Sequence Changes in a Minibinder Against a Polyangium STAS/SEC14 Domain-Containing Protein

The target was a STAS/SEC14 domain-containing protein from Polyangium.

Target sequence: MRVGGHDIDVETPDLLILRIRREIFPADAEAFGAAMKAQTRGGTAFILSLIEGEIAMSATSRKAFIEAMRGIPRLVNAVVGASFGSRVLAQLVATAARVLARTGFDLAFFDDEPSARAWLRAQGCVACGAPSGPDRSSGLS

Starting binder sequence: MDLKELLKEMKEKIKKSPDNPEARIKGAALVAFAFMFADDDEEEELNELIEEISEEELKEGSKIVEEFGLSEEEIKKLAEKLLEE

Modelled complex:
């Protein structure tokens, strides 16, 4: 699903995927927050953020984004492809969310999607887990 | 002192004492605070201070802001204290 210059996708049961390409406007921030709330299961939203280029947020956009996270008990955000500037921005958003929105915010940066998914799996994300296992030998059920 | 002047003063303090890790951590804390409350009027000064701070220093400064659990006004007062040597 396209939102502004970005994409929002869901991998059932519990993964939200954000493709972020450029500036996050206030309406984009509101849509991201609504998606995060919709994917909060058991109090946690698991997010894979795929950064394509330099991201930016105006003062208005970051205030909208922080407000949109209010009420989410925990966010777990794995970020792929962030430049130095984008990592700084993400860290500042995480701090603001913890202080102002009182959201538990876990944030980690990765060079590739497989590593980010492995980390999300370790944090409890089911969609990032291996299939029901390698049990090919269970035979007939 | 208003937030714009605090950002300017901290940037100058860091540039005068580039090897002072305490000043850089205080600058990082001010960045984290300012990010939450700055409007368009302070954005240039905020971005200029960010350029003086390493990613590791930002992490440490952000912990300071997170541990306060304070109101906006209390955070502003602490930011002013962080400028004191």
């Amino acid at each position: 699903m396209r939102v502004g210059g970005h994409d929002i996708d869901v991998e059932t049961p519990d993964l939200l995927i954000l493709r972020i390409r450029r500036e996050i406007f206030p309406a984009d921030a509101e849509a991201f927050g609504a998606a995060m709330k919709a994917q909060t299961r058991g109090g946690t939203a698991f997010i894979l953020s795929l950064i394509e280029g330099e991201i930016a947020m105006s003062a208005t956009s970051r205030k909208a984004f922080i407000e949109a996270m209010r009420g989410i008990p925990r966010l777990v955000n794995a970020v792929v492809g962030a430049s130095f500037g984008s990592r700084v921005l993400a860290q500042l958003v995480a701090t603001a969310a913890r202080v102002l929105a009182r959201t538990g915010f876990d944030l980690a940066f990765f060079d590739d999607e497989p590593s980010a998914r492995a980390w999300l799996r370790a944090q409890g994300c089911v969609a990032c887990g291996a299939p029901s296992g390698p049990d090919r030998s269970s035979g007939l059920s | 002192m208003d937030l714009k002047e605090l950002l300017k003063e901290m940037k100058e303090k860091i540039k005068k004492s580039p090897d002072n890790p305490e000043a850089r951590i205080k600058g990082a804390a001010l960045v984290a605070f300012a990010f939450m409350f700055a409007d368009d009027d302070e954005e240039e000064e905020l971005n200029e201070l960010i350029e003086e701070i390493s990613e590791e220093e930002l992490k440490e400064g952000s912990k300071i802001v997170e541990e306060f659990g304070l109101s906006e006004e209390e955070i502003k007062k602490l930011a002013e204290k962080l400028l004191e040597e």

All structures and binding effects described here were computed, and none was measured.

1. The first candidate made the changes M36Q and K59R in the starting binder, which served as the template. M36, in helix 2, lay against target A96, V99 and L100, while K59, in helix 4, grazed target Q91. The candidate was predicted to bind worse and was set aside. Both new residues kept the same neighbours, although binder L58 lost target Q91. A polar glutamine may have suited the hydrophobic patch less well than methionine, but the changes were not tested separately.

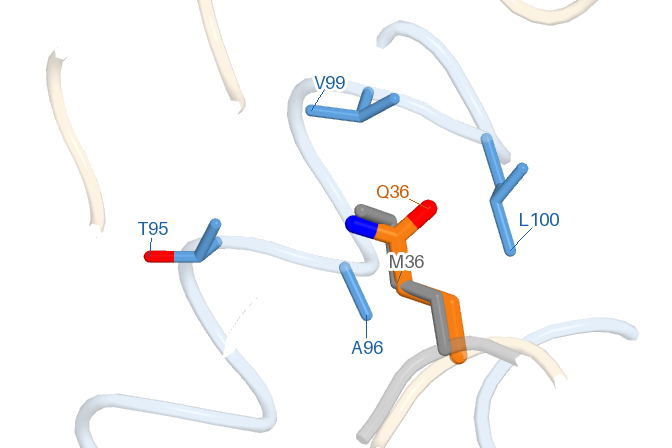
Binder M36Q beside target T95, A96, V99 and L100, with the old side chain in gray, the new one in orange and target residues in blue. These views use one predicted model apiece and draw its polar contacts as dashes; the text goes by what most predictions agree on, which may be fewer bonds.

2. F35M replaced a helix 2 ring that rested among target R62, L89, L92, V93 and A96, at a position whose backbone hydrogen-bonded to R62. This candidate came out far behind in the prediction. Methionine reached only R62 and L92, and the backbone bond disappeared, as did several helix 4 contacts. A flexible chain probably could not fill the space that the broad ring had occupied.

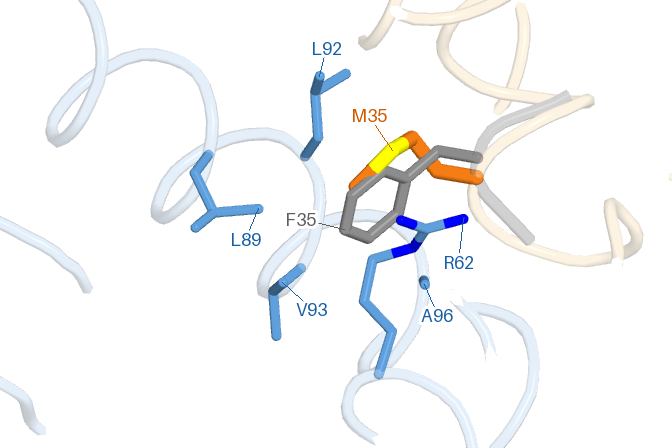
Binder F35M among target R62, L89, L92, V93 and A96.

3. E51K reversed a charge in helix 3, at a position with no lasting target contact. The change was predicted to be harmless but offered no gain, and it was not kept. Lysine also stayed clear of the target, which likely explained the indifference.

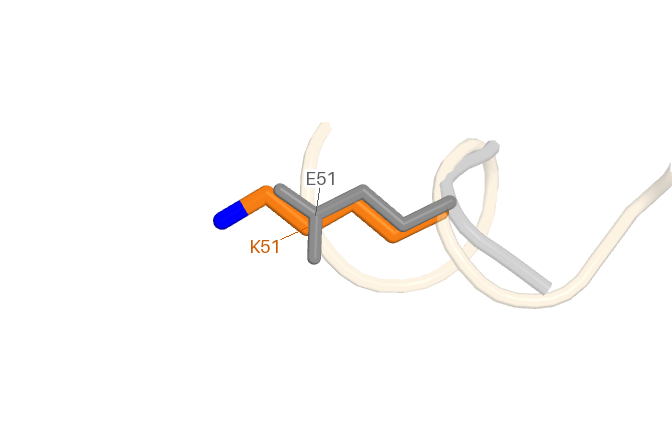
Binder E51K, with no target residue near enough to be shown.

4. D40E and E43D exchanged acidic side chains in helix 3, where D40 brushed target A59 and E43 formed a salt bridge with target R62. Predicted binding was about the same, so the template stood. D43 preserved the bridge, E40 hydrogen-bonded to target T60, and binder K59 settled against target Q91. The added contacts brought no evident net benefit, perhaps because polar groups there were served equally well by water.

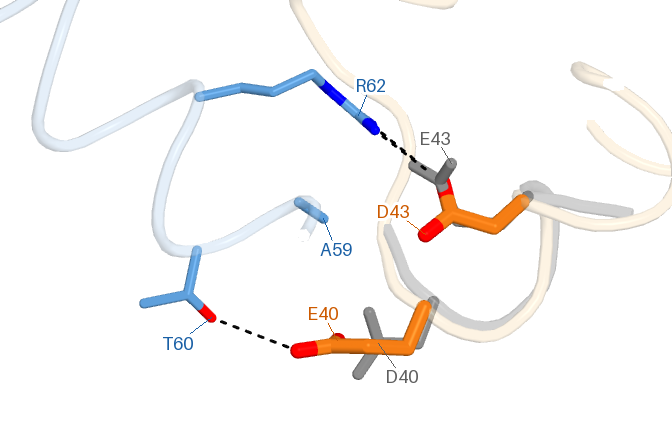
Binder E43D and D40E near target A59, T60 and R62.

5. The next candidate combined F37S with I53P. F37, in helix 2, leaned on target L100, and the loop residue I53 had slight contact with target F84. It was a far poorer predicted binder. No reliable placement on the target emerged, so its contacts could not be read. Losing the aromatic side chain, constraining the loop with proline, or both may have disturbed the binding surface.

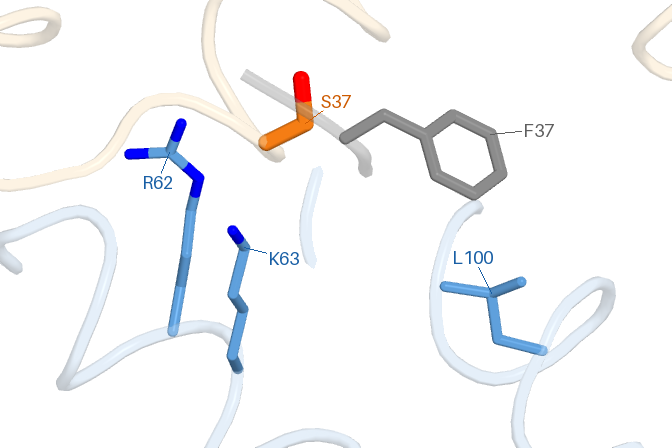
Binder F37S, superimposed on the template's pose, with target R62, K63 and L100.

6. V65L enlarged a helix 4 residue that only just reached target V99. Expected affinity was essentially unchanged, and the template was retained. Leucine remained at the margin of V99, and binder L58 lost target Q91, so the extra bulk apparently covered no useful surface.

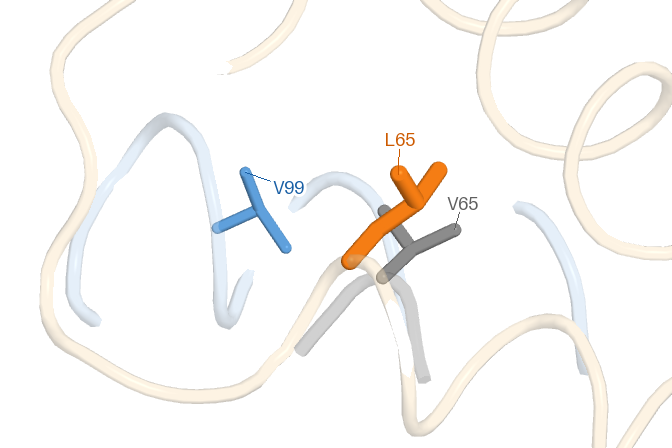
Binder V65L beside target V99.

7. V31I and L70G were made together. V31, in helix 2, sat against target L92, whereas the loop residue L70 had no persistent partner on the target. The candidate was predicted to bind better and became the template. I31 still met L92, G70 came within slight contact of target R102, and binder S62 lost its hydrogen bond to target T95. Fuller hydrophobic packing or a more relaxed loop could have been responsible, but neither change could be credited alone.

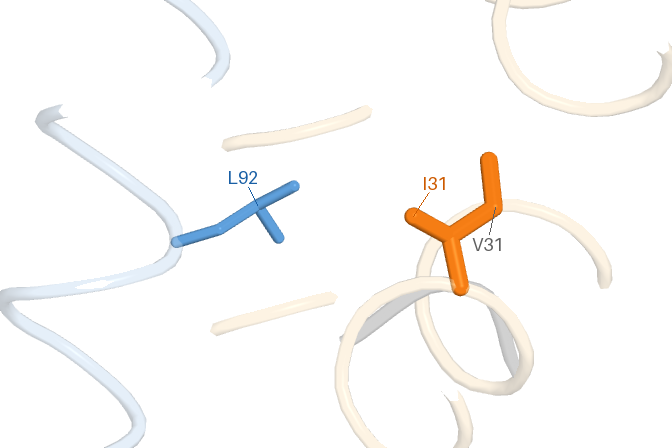
Binder V31I beside target L92.

8. F35I put a branched aliphatic residue in place of the ring that contacted target R62, L89, L92, V93 and A96. The change was expected to reduce affinity greatly. The backbone hydrogen bond to R62 survived, but contact with L89, V93 and A96 did not, and binder F37 parted from target L100. Together with F35M, this suggested that the site required the size and shape of the ring as well as its hydrophobicity.

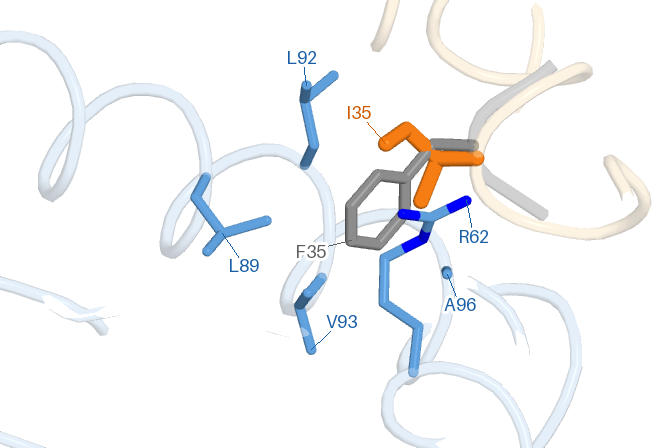
Binder F35I among target R62, L89, L92, V93 and A96.

9. A38G removed a methyl group from the loop after helix 2, where the template's backbone hydrogen-bonded to target K63. The candidate came out ahead in the prediction, and G38 was carried forward. The bond to K63 persisted, while binder E55 gained contact with target F84 and lost a hydrogen bond to target Q91. Glycine may have let the loop turn with less strain, although the contacts gave no clear explanation.

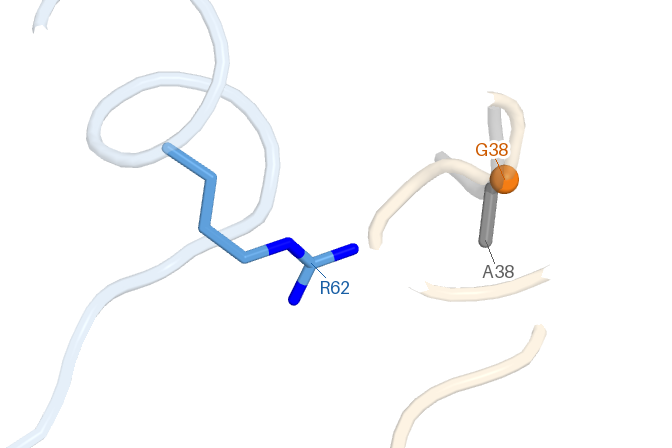
Binder A38G near target R62.

10. F35D and M36I altered neighbours in helix 2. F35 spanned target R62, L89, L92, V93 and A96, and M36 covered target A96, V99 and L100. The pair was predicted to be harmful. D35 formed a salt bridge with R62 but kept only L92 among its nonpolar partners, I36 lost A96, and binder I31, F37 and L58 also lost hydrophobic contacts. The new bridge and new hydrogen bonds from binder D40 to target T60 apparently did not make up for the lost packing.

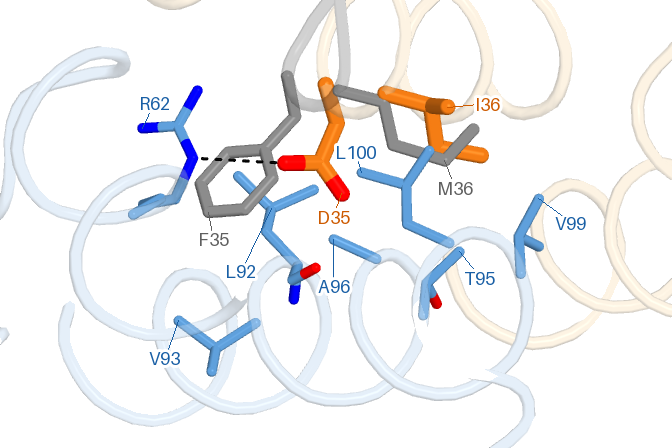
Binder F35D and M36I with target R62, L92, V93, T95, A96, V99 and L100.

11. E55A and E66D shortened glutamates in helix 4. E55 lay along target F84 and formed a salt bridge with target R87, while E66 hydrogen-bonded to target T95, touched V99 and paired with R98. The candidate was predicted to bind far worse. A55 merely skimmed target F84 and Q91, and D66 scarcely reached R98 and V99. Aspartate kept the charge but seemed too short to use it, though the penalty could not be divided between the changes.

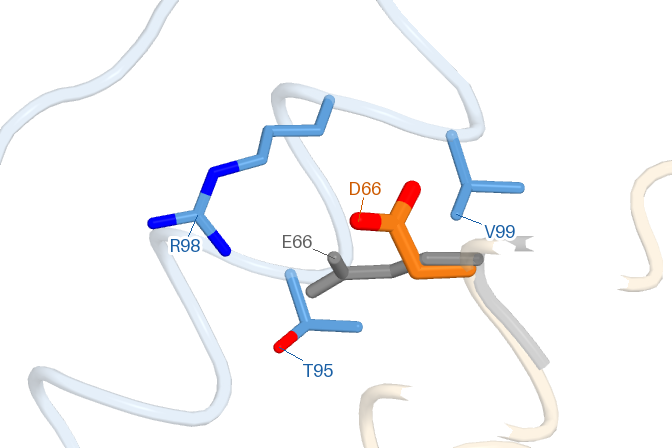
Binder E66D near target T95, R98 and V99.

12. D39P changed the loop residue after G38, which lightly touched target A59 and K63. The result was a poorer predicted binder. Proline made the same faint contacts, and binder D40 even gained hydrogen bonds to target T60, so the contacts did not explain the outcome. A stiffer loop, or the loss of a negative charge near K63, may have mattered.

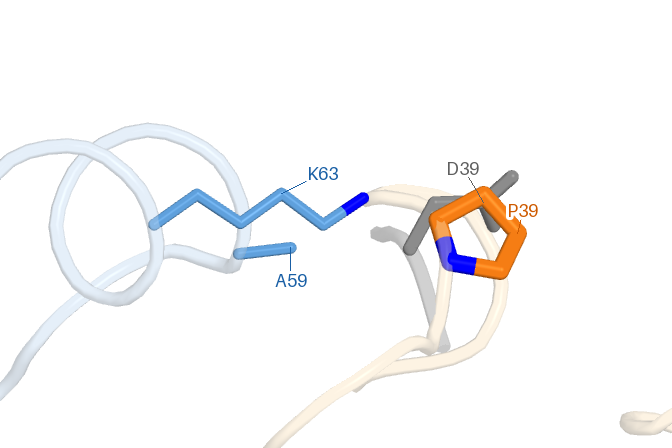
Binder D39P near target A59 and K63.

13. A32L was paired with E55D. A32, in helix 2, was at the edge of contact with target L92 and T95, and E55 engaged target F84 and R87. The prediction put this candidate far behind the template. L32 now pressed against L92 and T95, while D55 kept F84 and the salt bridge but no longer lay along R87. Leucine may have crowded the interface, or the shorter acid may have fitted less well.

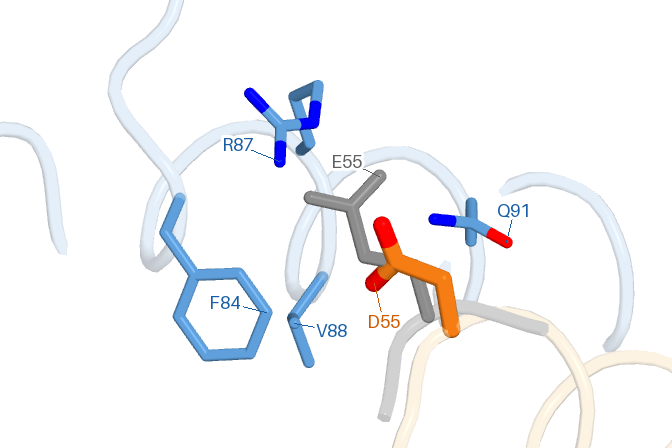
Binder E55D with target F84, R87, V88 and Q91.

14. E43A and E55L removed the acids that formed salt bridges with target R62 and R87, respectively. The combination was predicted to be harmless, though it was not adopted. A43 left the interface, L55 lay against target R87 and V88, and binder D40 met target A59. Neither bridge therefore appeared essential, possibly because the nonpolar contact made by leucine offset their loss.

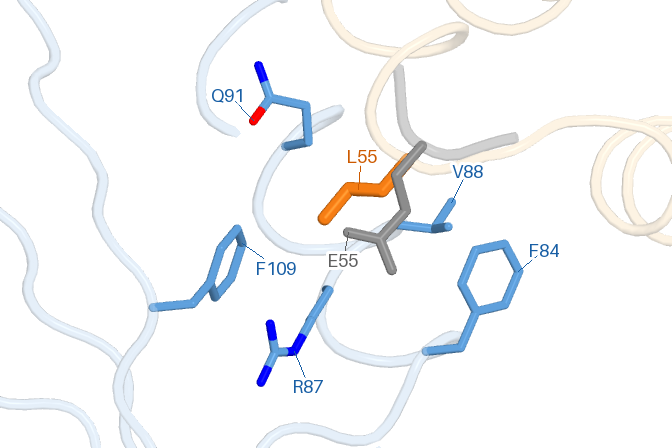
Binder E55L with target F84, R87, V88, Q91 and F109.

15. V65I in helix 4 and I75L in helix 5 changed residues that each grazed target V99. Together they were expected to enhance affinity, and both entered the template. Contact with V99 stayed slight and did not account for the gain. Improved packing between the binder's own helices was one possibility.

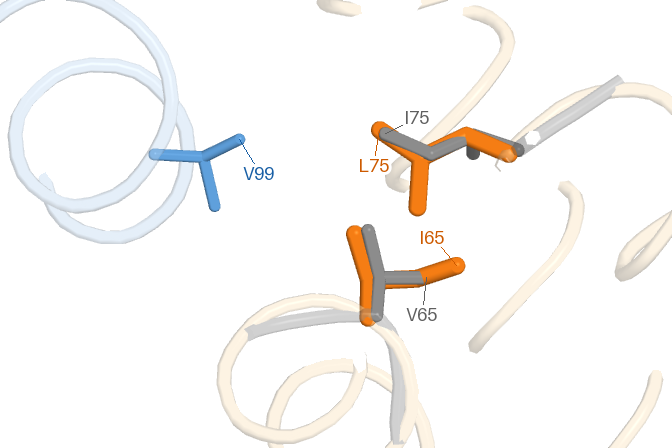
Binder V65I and I75L near target V99.

16. D39I and I50F followed. Loop residue D39 bordered target A59 and K63, and I50, in helix 3, rested on target V88. The changes were predicted to be very harmful. The new residues had the same partners as the old, leaving the cause uncertain. The ring may have been too bulky beside V88, or, as was possible with D39P, the loop may have needed its aspartate.

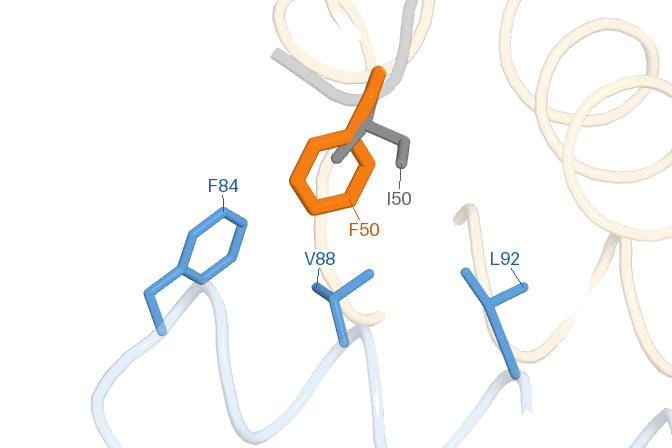
Binder I50F with target F84, V88 and L92.

17. I50A trimmed the side chain resting on target V88, and E66R reversed the charge of the residue that engaged target T95, R98 and V99. This candidate was predicted to bind much worse. A50 hardly reached target F84 and V88, while R66 lost the hydrogen bond to T95 and placed a positive charge beside R98. Both repulsion and lost packing plausibly contributed.

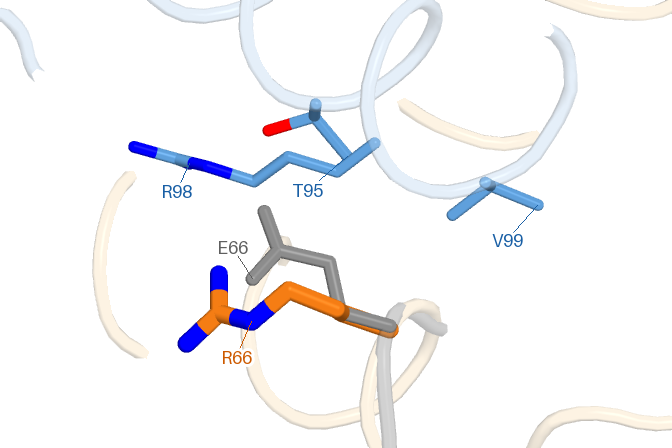
Binder E66R near target T95, R98 and V99.

18. E43Y and L58Y introduced tyrosines in helices 3 and 4. E43 had paired with target R62, and L58 had nestled among target V88, Q91 and L92. The changes were expected to reduce affinity. Y43 lay against R62 and L92, Y58 shifted to target F84 and V88, and binder I50 lost V88. The backbone bond of binder G38 also moved from target K63 to R62, suggesting that the rings had forced a less favorable fit.

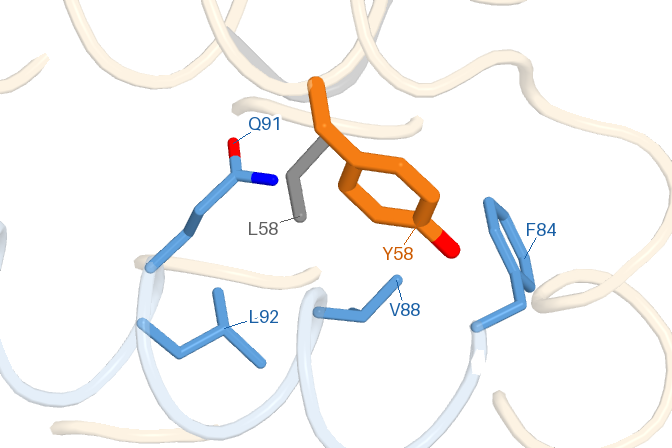
Binder L58Y with target F84, V88, Q91 and L92.

19. L58I moved the branch point of the helix 4 side chain that met target V88, Q91 and L92. The candidate came out about level in the prediction, and the template was kept. Isoleucine retained only V88, which suggested that an aliphatic residue of this size could serve without reaching Q91 and L92.

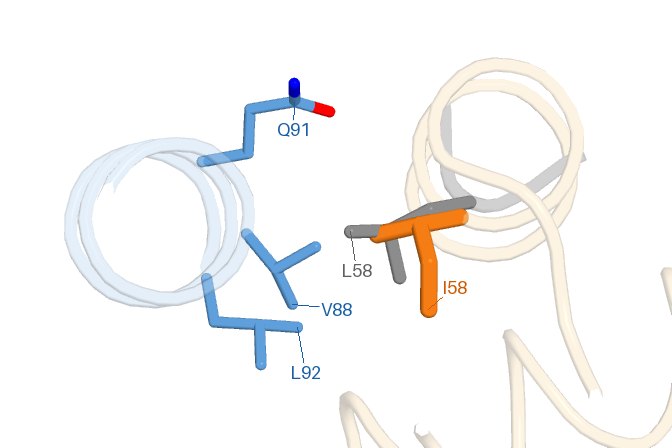
Binder L58I with target V88, Q91 and L92.

The best design was candidate 15, which carried V31I, A38G, V65I, L70G and I75L. It was predicted to bind far better than the starting binder, and its interface was modelled with confidence.

Final binder sequence: MDLKELLKEMKEKIKKSPDNPEARIKGAALIAFAFMFGDDDEEEELNELIEEISEEELKEGSKIIEEFGGSEEELKKLAEKLLEE

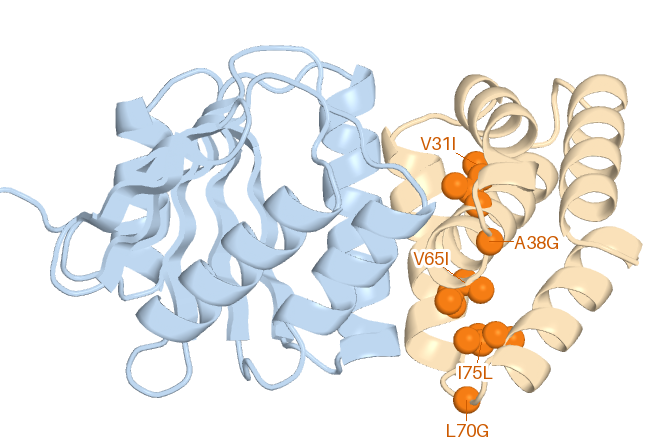
The final complex, with the target in pale blue, the binder in pale orange and the side chains that differ from the start as orange spheres.

The predictions favored a binder that covered the target's hydrophobic helical surface from F84 to L100 with helices 2 and 4. The clearest requirement was phenylalanine at binder position 35, reaching target L89, V93 and A96 as well as R62 and L92. Around it, the favored design placed nonpolar I31 on target L92, M36 and F37 near target L100, and medium-sized aliphatic residues at positions 50 and 58 on target V88. Glutamate at binder position 66 appeared to have the length and charge for target T95 and R98, although it was only ever changed alongside another residue. The acids at binder positions 43 and 55 were dispensable when replaced together by alanine and leucine.

The predicted gains came from glycine at binder position 38 and from the pairs V31I with L70G and V65I with I75L, all of which left the central contacts intact. The predictions argued against replacing binder F35 or putting proline at position 39. On the less direct evidence of paired changes, they also disfavored polar residues at 36 and 37, proline at 53, added bulk at 32, 50 and 58, and a shortened or positively charged side chain at 66.